# Shaping a minibinder against a YbaB/EbfC family protein

A phenylalanine in a loop provided the only purely hydrocarbon ring in a target site otherwise rich in aliphatic side chains and arginines. The target was a YbaB/EbfC DNA-binding family protein from Actinocatenispora, and its designed partner was a 74-residue minibinder. All structures were computed, and each verdict on binding was a prediction from a modelled interface rather than a measurement.

Target sequence: MPATTDHERAAGAPPREIDETWIEEAVTHYRQLERRRAELADRVAHADVTIRSGDGLVEIVVGADGAFHDVRIADAALRTLTARDLSRTVLGACQQARTAADWARQKLAEQEFGTEPFGPRG

Starting binder sequence: MKELKVDKVLEFENGDKLVIVFPSKNGLFLWVYDKDDEDNPVKLVIISPDGEEISYNVEAEIVDGIVKYRKLNE

The predicted pose of the binder on its target:
Amino acid sequence: MPATTDHERAAGAPPREIDETWIEEAVTHYRQLERRRAELADRVAHADVTIRSGDGLVEIVVGADGAFHDVRIADAALRTLTARDLSRTVLGACQQARTAADWARQKLAEQEFGTEPFGPRG
Amino acid sequence: MKELKVDKVLEFENGDKLVIVFPSKNGLFLWVYDKDDEDNPVKLVIISPDGEEISYNVEAEIVDGIVKYRKLNE
Repeated sequence: MPATTDHERAAGAPPREIDETWIEEAVTHYRQLERRRAELADRVAHADVTIRSGDGLVEIVVGADGAFHDVRIADAALRTLTARDLSRTVLGACQQARTAADWARQKLAEQEFGTEPFGPRG
Repeated sequence: MKELKVDKVLEFENGDKLVIVFPSKNGLFLWVYDKDDEDNPVKLVIISPDGEEISYNVEAEIVDGIVKYRKLNE
């Protein structure tokens, strides 16, 4: 048997000879999977997660891909915190945002491919 | 020296400033600016998106919304 990882596309070895129709069906299925992966990547890139710090003074907007989009800081923070305290609050919110982004990416993948812990790669 | 575009400048009521720079996947650069010593910023704190805090002793200044900085060893 050839390599088990990437080339076995047979759908159950129909009795028909392997012909151009069977190959076209396999290519179509593969293209559909690739489109779904591309659509997931696009949804992840455009899915924003907003995290508020525990004191409510800082909001971090992050994409599900982990990219930081914005930091929002309430005016009250500038009256109640030192600059160093605020920098620590921002760090904590960033850590929470990264965790939330990972969770959001997993949820989007579950919606697209089901709840497979390893994904289709095997 | 590296040059980064400043994304936010926050002015505190006591006159301190906090400068925030968003290097994409490299996290946040924070610059604490003491109101009583505007020519000598207190320090640059760099916060990674991975949540690891990195603090550097740096030479840094802000000119026309751009942070110029250079890491100092230790």

Every mutation was in the binder. Each mutant was made from, and compared with, the best design up to that point, called the parent sequence.

## 1. Glu13 to Gly

Loop residue Glu13 had no assignable contacts, because the starting design could not be placed reliably on the target. With glycine there, predicted affinity was higher, and the mutant became the parent sequence. Gly13 made no persistent contact at this stage, so the benefit may have come from removing a charge or freeing the loop backbone.

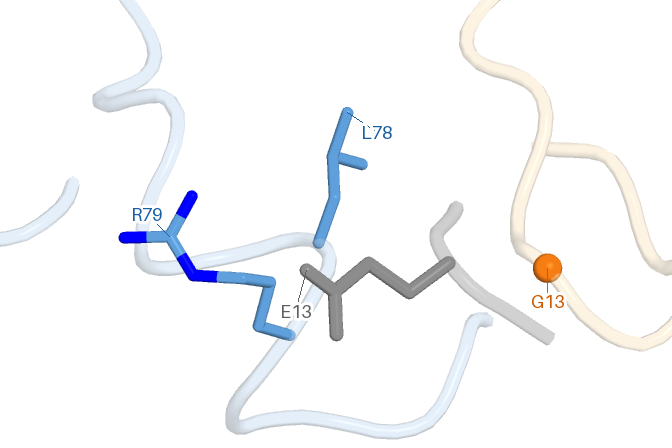
Glu13 to Gly, with the old side chain in gray, the new residue in orange, and target Leu78 and Arg79 in blue. Here and below, any dashes link polar atoms that lie close in one sampled model; the discussion ignores those that don't recur across predictions.

## 2. Leu10 to Val, Lys17 to Gln, Asn26 to Asp

On the binder's strands, Leu10 had rested against target Ile73 and Lys17 had grazed target Ala83, while loop residue Asn26 made a backbone hydrogen bond to target Arg98. Predicted affinity hardly changed, and the parent sequence was kept. Val10 met target Leu78 instead, but Gln17 and Asp26 had no lasting partners, and packing against target Ala67 and Leu91 was lost elsewhere. The forfeited contacts were perhaps of modest value.

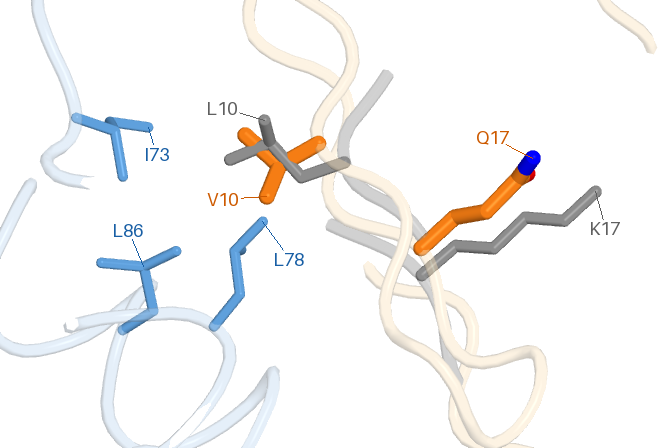
Leu10 to Val and Lys17 to Gln, with target Ile73, Leu78 and Leu86.

## 3. Lys8 to Pro, Ile20 to Leu, Asn26 to Gln

Strand residue Lys8 had lain against target Val71, Ile20 had brushed target Val71 and Ile73, and Asn26 had bonded to target Arg98. This mutant was a far poorer predicted binder and was discarded. It had no dependable binding pose. Proline, which lacks a backbone amide hydrogen and tends to disrupt strands, was the likeliest cause, although it was not tested alone.

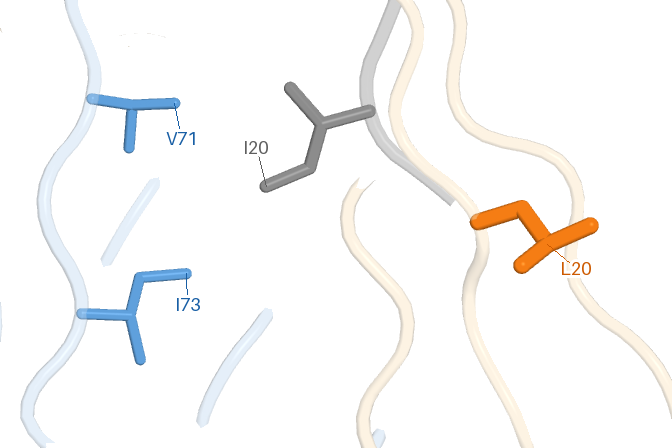
Ile20 to Leu, overlaid on the parent pose, with target Val71 and Ile73.

## 4. Gly51 to Glu

Gly51, in the binder's sixth strand, had lightly touched target Gln95 and Arg98. The predicted effect of glutamate was negative, so glycine stayed. The mutant could not be positioned with confidence, a result that those faint contacts did not explain.

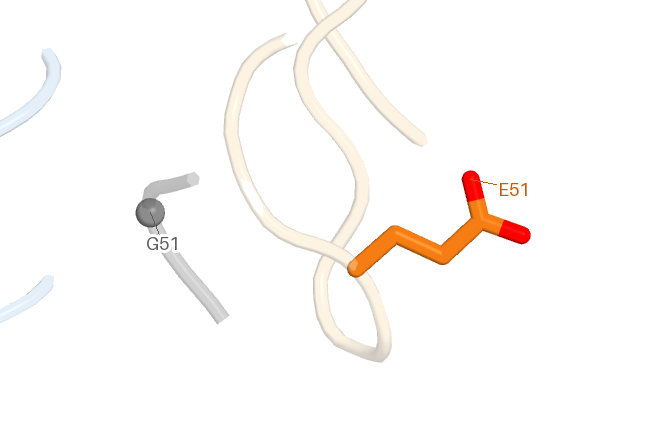
The binder site of Gly51 to Glu, with no target residue near enough to draw.

## 5. Val63 to Lys

Val63, farther along the same strand, had no regular contact with the target. Lysine was predicted to be tolerated, but it was not carried forward. Lys63 found no partner either, which probably explained why the added charge mattered so little.

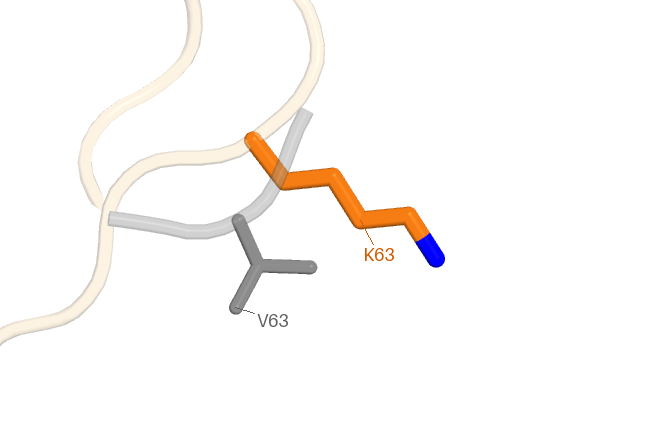
Val63 to Lys, with no target residue within drawing range.

## 6. Phe22 to Ile, Asn26 to Gly, Asp50 to Gly

Among these loop residues, Phe22 had leaned on target Phe68 and Val71, Asn26 had bonded to target Arg98, and Asp50 had no stable partner. The modelled interface improved greatly, and all three mutations entered the parent sequence.

Ile22 lay against target Phe68 and Asp70, Gly26 made no lasting contact, and Gly50 skimmed target Arg98. Binder Lys8 gained a salt bridge to target Asp70, while binder Leu10 and Phe12 reached target Leu78 and Leu81, respectively. Some packing against target Ala67, Ser87 and Cys94 disappeared. A smaller side chain and more flexible loops may have let the second strand settle closer, but no single mutation could be credited.

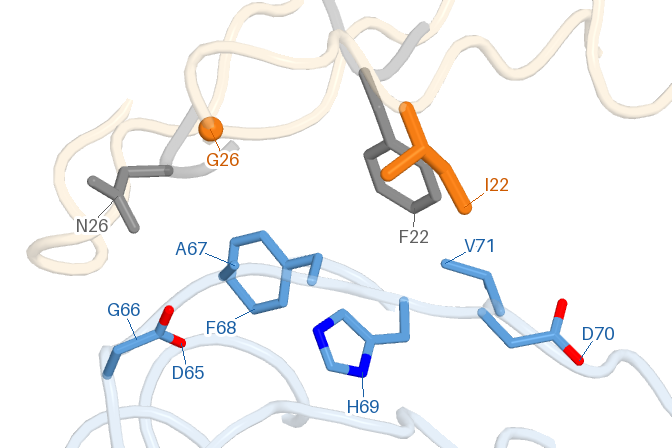
Phe22 to Ile and Asn26 to Gly, beside the target stretch from Asp65 to Val71.

## 7. Phe12 to His, Ile22 to Met, Leu30 to Val

Strand residue Phe12 had nestled among target Leu78, Leu81, Thr82, Ala83 and Leu86. Ile22 had touched target Phe68 and Asp70, and Leu30, in the fourth strand, had covered target Ser87 and Val90. The combination was predicted to be severely damaging and was dropped. No reliable pose emerged. Polar histidine may have suited the largely hydrophobic patch poorly, though the shorter valine or flexible methionine could also have loosened the fit.

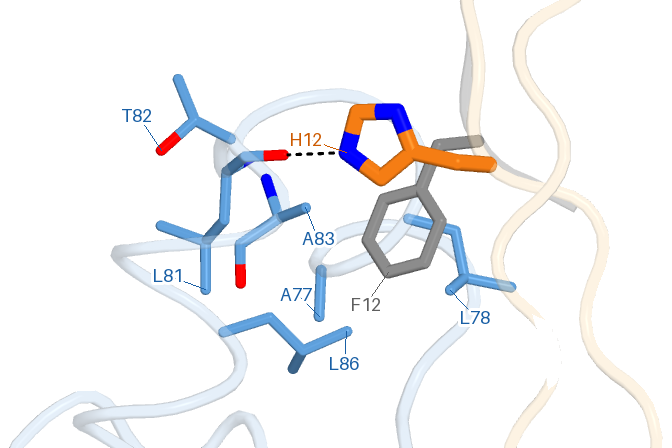
Phe12 to His, among target Leu78, Leu81, Thr82, Ala83 and Leu86.

## 8. Lys8 to Glu, Glu11 to Val, Lys17 to Leu

Lys8 had paired with target Asp70 and hydrogen-bonded to the backbone of target Val71, whereas Glu11 and Lys17 had only grazed target Leu78 and Ala83, respectively. Predicted affinity was much lower, and the parent sequence stood. The binder adopted a different pose, with Leu17 against target Leu78 and Ala83 and neither Glu8 nor Val11 engaged. Charge reversal at position 8 plausibly turned attraction to target Asp70 into repulsion, although the other mutations may have contributed.

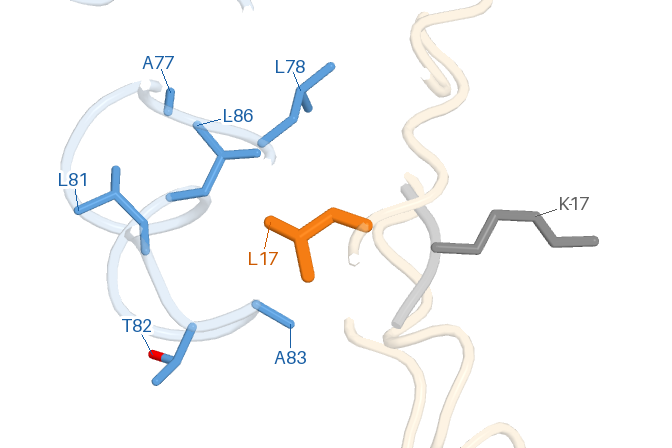
Lys17 to Leu, with target residues including Leu78, Ala83 and Leu86.

## 9. Phe12 to Met, Lys17 to Trp, Val45 to His

Phe12 had occupied the patch between target Leu78 and Leu86, Lys17 had brushed target Ala83, and Val45, in the fifth strand, had no persistent contact. The result was a better predicted binder, which became the parent sequence.

Met12 kept the same partners as phenylalanine, Trp17 still only skimmed target Ala83, and His45 reached target Leu91. Binder Leu18 also settled against target Ala83 and Ser87, and binder Ile20 against target Val71. Pliable methionine may have allowed its neighbours closer, or the contact at position 45 may have helped; these effects were not separated.

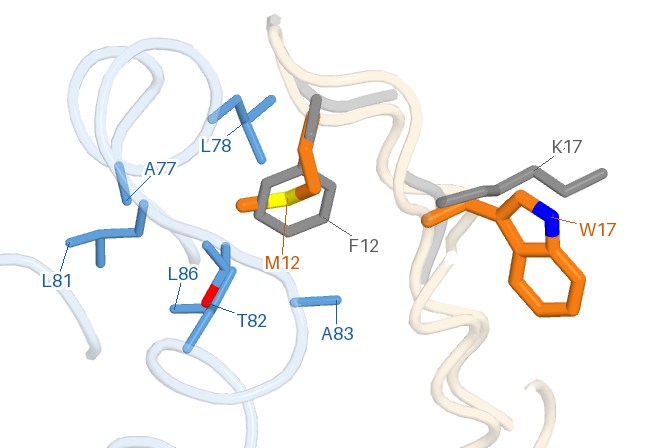
Phe12 to Met and Lys17 to Trp, with target Leu78, Leu81, Thr82, Ala83 and Leu86.

## 10. Trp31 to Phe, Asp34 to Glu, Gly51 to Glu

Strand residue Trp31 had no regular target partner, while loop residue Asp34 had just reached target Arg84, as Gly51 had target Arg98. The predicted effect was neutral, and none of the mutations was retained. Phe31 remained unengaged, Glu34 formed a salt bridge with target Arg84, and Glu51 made a backbone hydrogen bond to target Arg98. Losses elsewhere, including the bond from binder Lys8 to target Val71, may have offset these gains. The cost of Glu51 in mutant 4 apparently depended on the surrounding sequence.

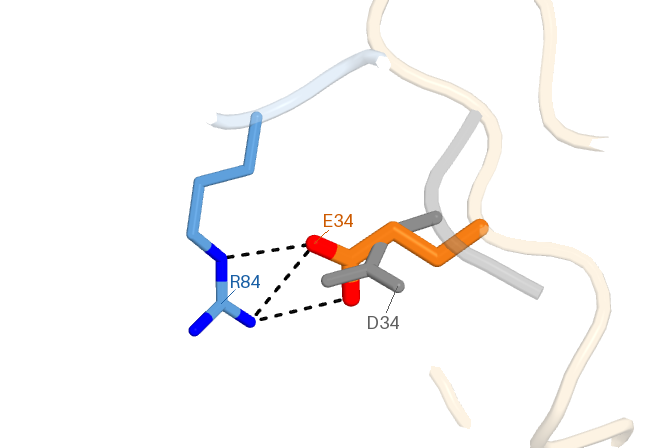
Asp34 to Glu, with target Arg84.

## 11. Ile47 to Val

Ile47, in the fifth strand, had bridged target Phe68, Leu91 and Cys94. Valine left predicted affinity about level, and the parent sequence was unchanged. Of those partners Val47 kept only Phe68, and binder Pro49 lost its backbone bond to target Arg98. Hydrophobic contact with the ring may have been enough here.

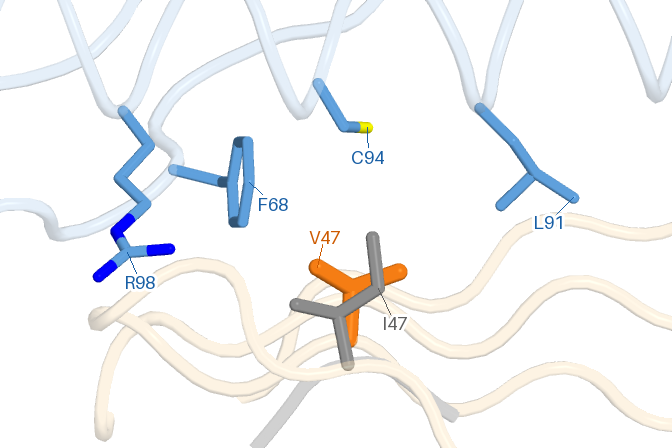
Ile47 to Val, with target Phe68, Leu91, Cys94 and Arg98.

## 12. Met12 to Trp, Gly13 to Trp, Val32 to Leu

Met12 had filled the patch around target Leu81, Gly13 by now shared a backbone hydrogen bond with target Leu78, and strand residue Val32 sat against target Ala83 and Ser87. The modelled interface deteriorated sharply, and the mutant was set aside. In an altered pose, Trp12 lay along target Val71, Arg72 and Ile73, bonding to the backbone of the last. Trp13 merely grazed target Leu78, while Leu32 kept valine's partners. Adjacent tryptophans were probably too bulky for the earlier arrangement.

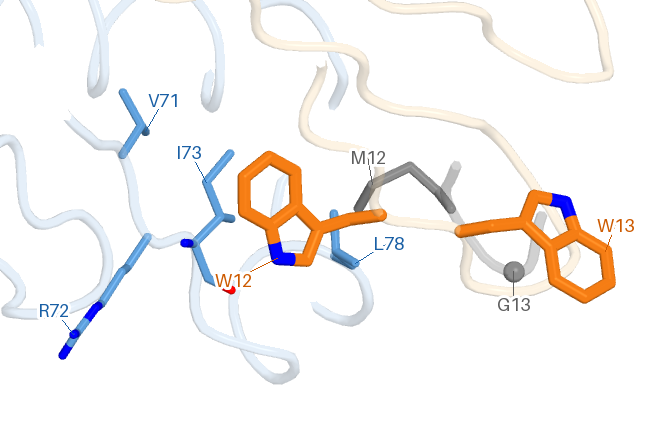
Met12 to Trp and Gly13 to Trp, with the parent overlaid on the mutant pose beside target Val71, Arg72, Ile73 and Leu78.

## 13. Gly27 to Ile, Val32 to Ile, His45 to Phe

Loop residue Gly27 had faintly touched target Phe68, Val32 had met target Ala83 and Ser87, and His45 had rested on target Leu91. The mutant was a comparable predicted binder and did not replace the parent sequence. Each new side chain kept its predecessor's partners, with packing both gained and lost elsewhere. Added hydrophobic bulk seemed to offer little at these positions.

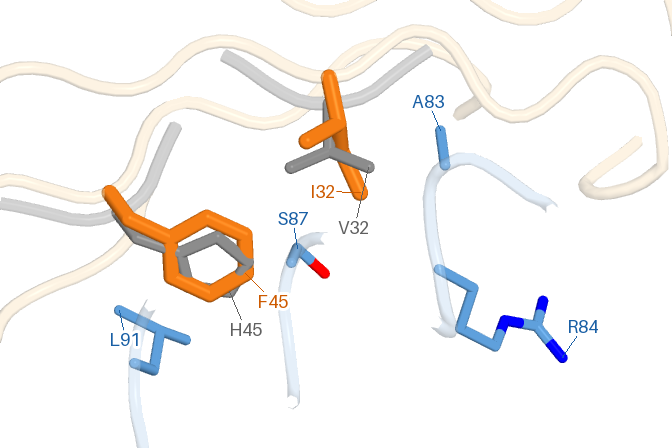
Val32 to Ile and His45 to Phe, with target Ala83, Arg84, Ser87 and Leu91.

## 14. Ile22 to Leu, Val32 to Ile, Ile47 to Ser

Ile22 and Ile47 had both touched target Phe68, among other partners, while Val32 lay against target Ala83 and Ser87. The predicted effect was strongly negative, so the parent sequence remained. Leu22 kept only target Asp70, Ile32 kept only target Ala83, and Ser47 scarcely reached the ring. Contacts from binder Lys8, Met12 and Asp16 were also lost. Because Ile32 had been tolerated in mutant 13, suspicion fell on the thinner hydrophobic cover of target Phe68.

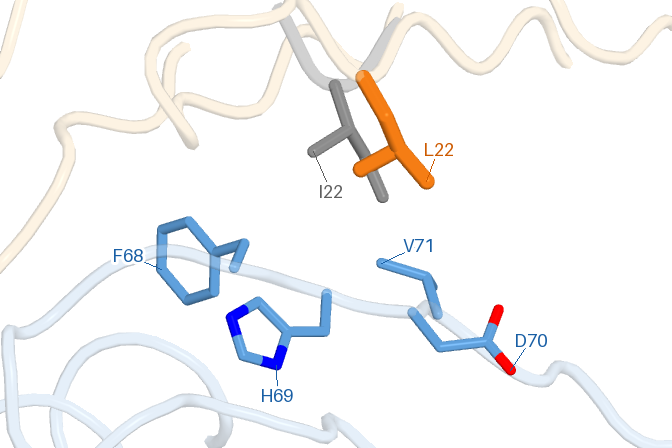
Ile22 to Leu, with target Phe68, His69, Asp70 and Val71.

## 15. Glu11 to Asn, Ile22 to Leu, Ile47 to Val

Glu11 had brushed target Leu78, and the two isoleucines had shared target Phe68. These mutations were predicted to be tolerated, though they were not adopted. Asn11 still brushed target Leu78, and Leu22 again touched only target Asp70, but Val47 stayed against the ring. The comparison pointed to small, polar Ser47 as the likely main liability in mutant 14.

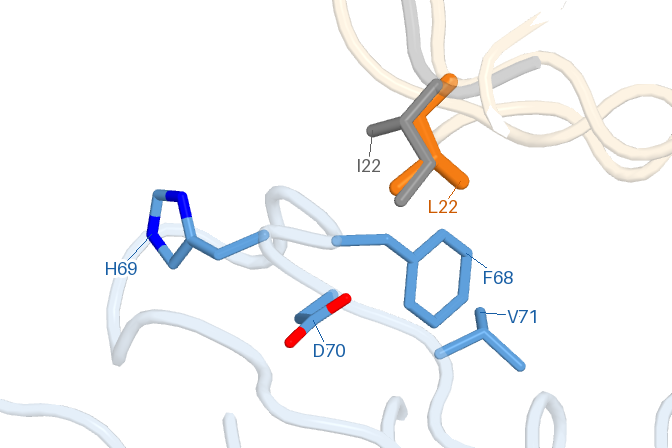
Ile22 to Leu, beside the target segment from Phe68 to Val71.

## 16. Asp16 to Arg, Gly50 to Phe, Glu53 to Asp

Strand residue Asp16 had rested on target Ala83 and hydrogen-bonded to its backbone. Gly50 had skimmed target Arg98, and Glu53, in the sixth strand, had lain against target Leu91. Predicted affinity was far lower, and the mutant was rejected. With no trustworthy pose, the cause remained uncertain. Arginine could not replace aspartate as a hydrogen-bond acceptor, but crowding at position 50 or shorter reach at 53 may also have mattered.

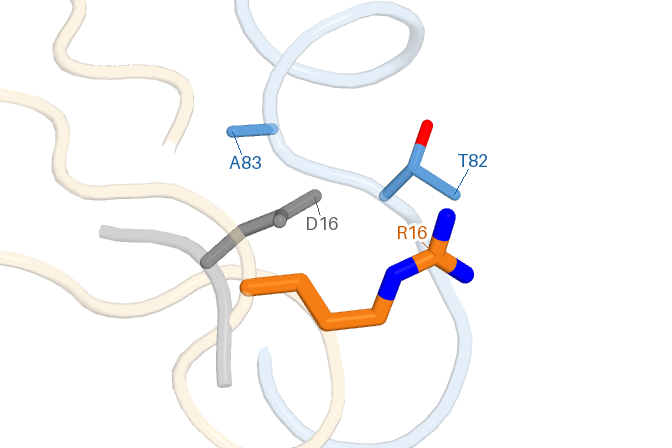
Asp16 to Arg, overlaid on the parent pose, with target Thr82 and Ala83.

## What the predictions favored

Mutant 9 was the best design overall, a far better predicted binder than the start, with a confidently modelled interface. It carried Phe12 to Met, Glu13 to Gly, Lys17 to Trp, Phe22 to Ile, Asn26 to Gly, Val45 to His and Asp50 to Gly.

Final binder sequence: MKELKVDKVLEMGNGDWLVIVIPSKGGLFLWVYDKDDEDNPVKLHIISPGGEEISYNVEAEIVDGIVKYRKLNE

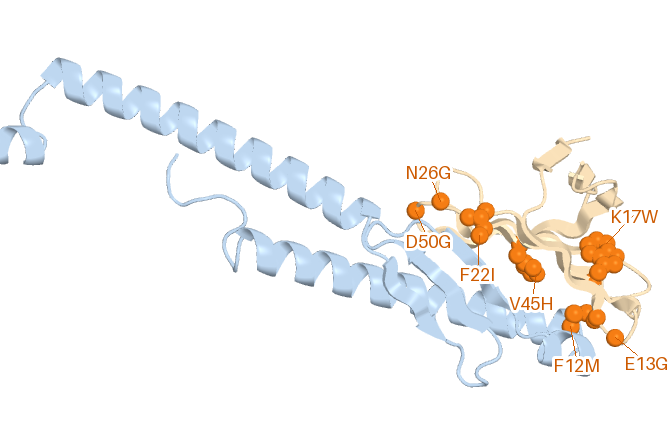
The whole final complex, with the target in pale blue, the binder in pale orange, and side chains that differ from the start as orange spheres.

The predictions favored a binder face of medium-sized hydrophobic side chains. Methionine or phenylalanine at binder position 12 suited the patch around target Leu78, Leu81 and Leu86, supported by binder Leu10. Binder Leu18, Leu30 and Val32 covered the target helix from Ala83 to Leu91, with binder His45 and Glu53 also meeting that leucine. Target Phe68 was covered by binder Ile22, Leu28 and Ile47, where valine also served at 47.

The favored polar anchors were lysine at binder position 8 for target Asp70, aspartate at 16 for the backbone of target Ala83, and glycine at 13 for the backbone of target Leu78. The predictions argued against proline or glutamate at 8, histidine at 12, paired tryptophans at 12 and 13, arginine at 16 and serine at 47, although each warning was inferred from a mutant carrying several changes.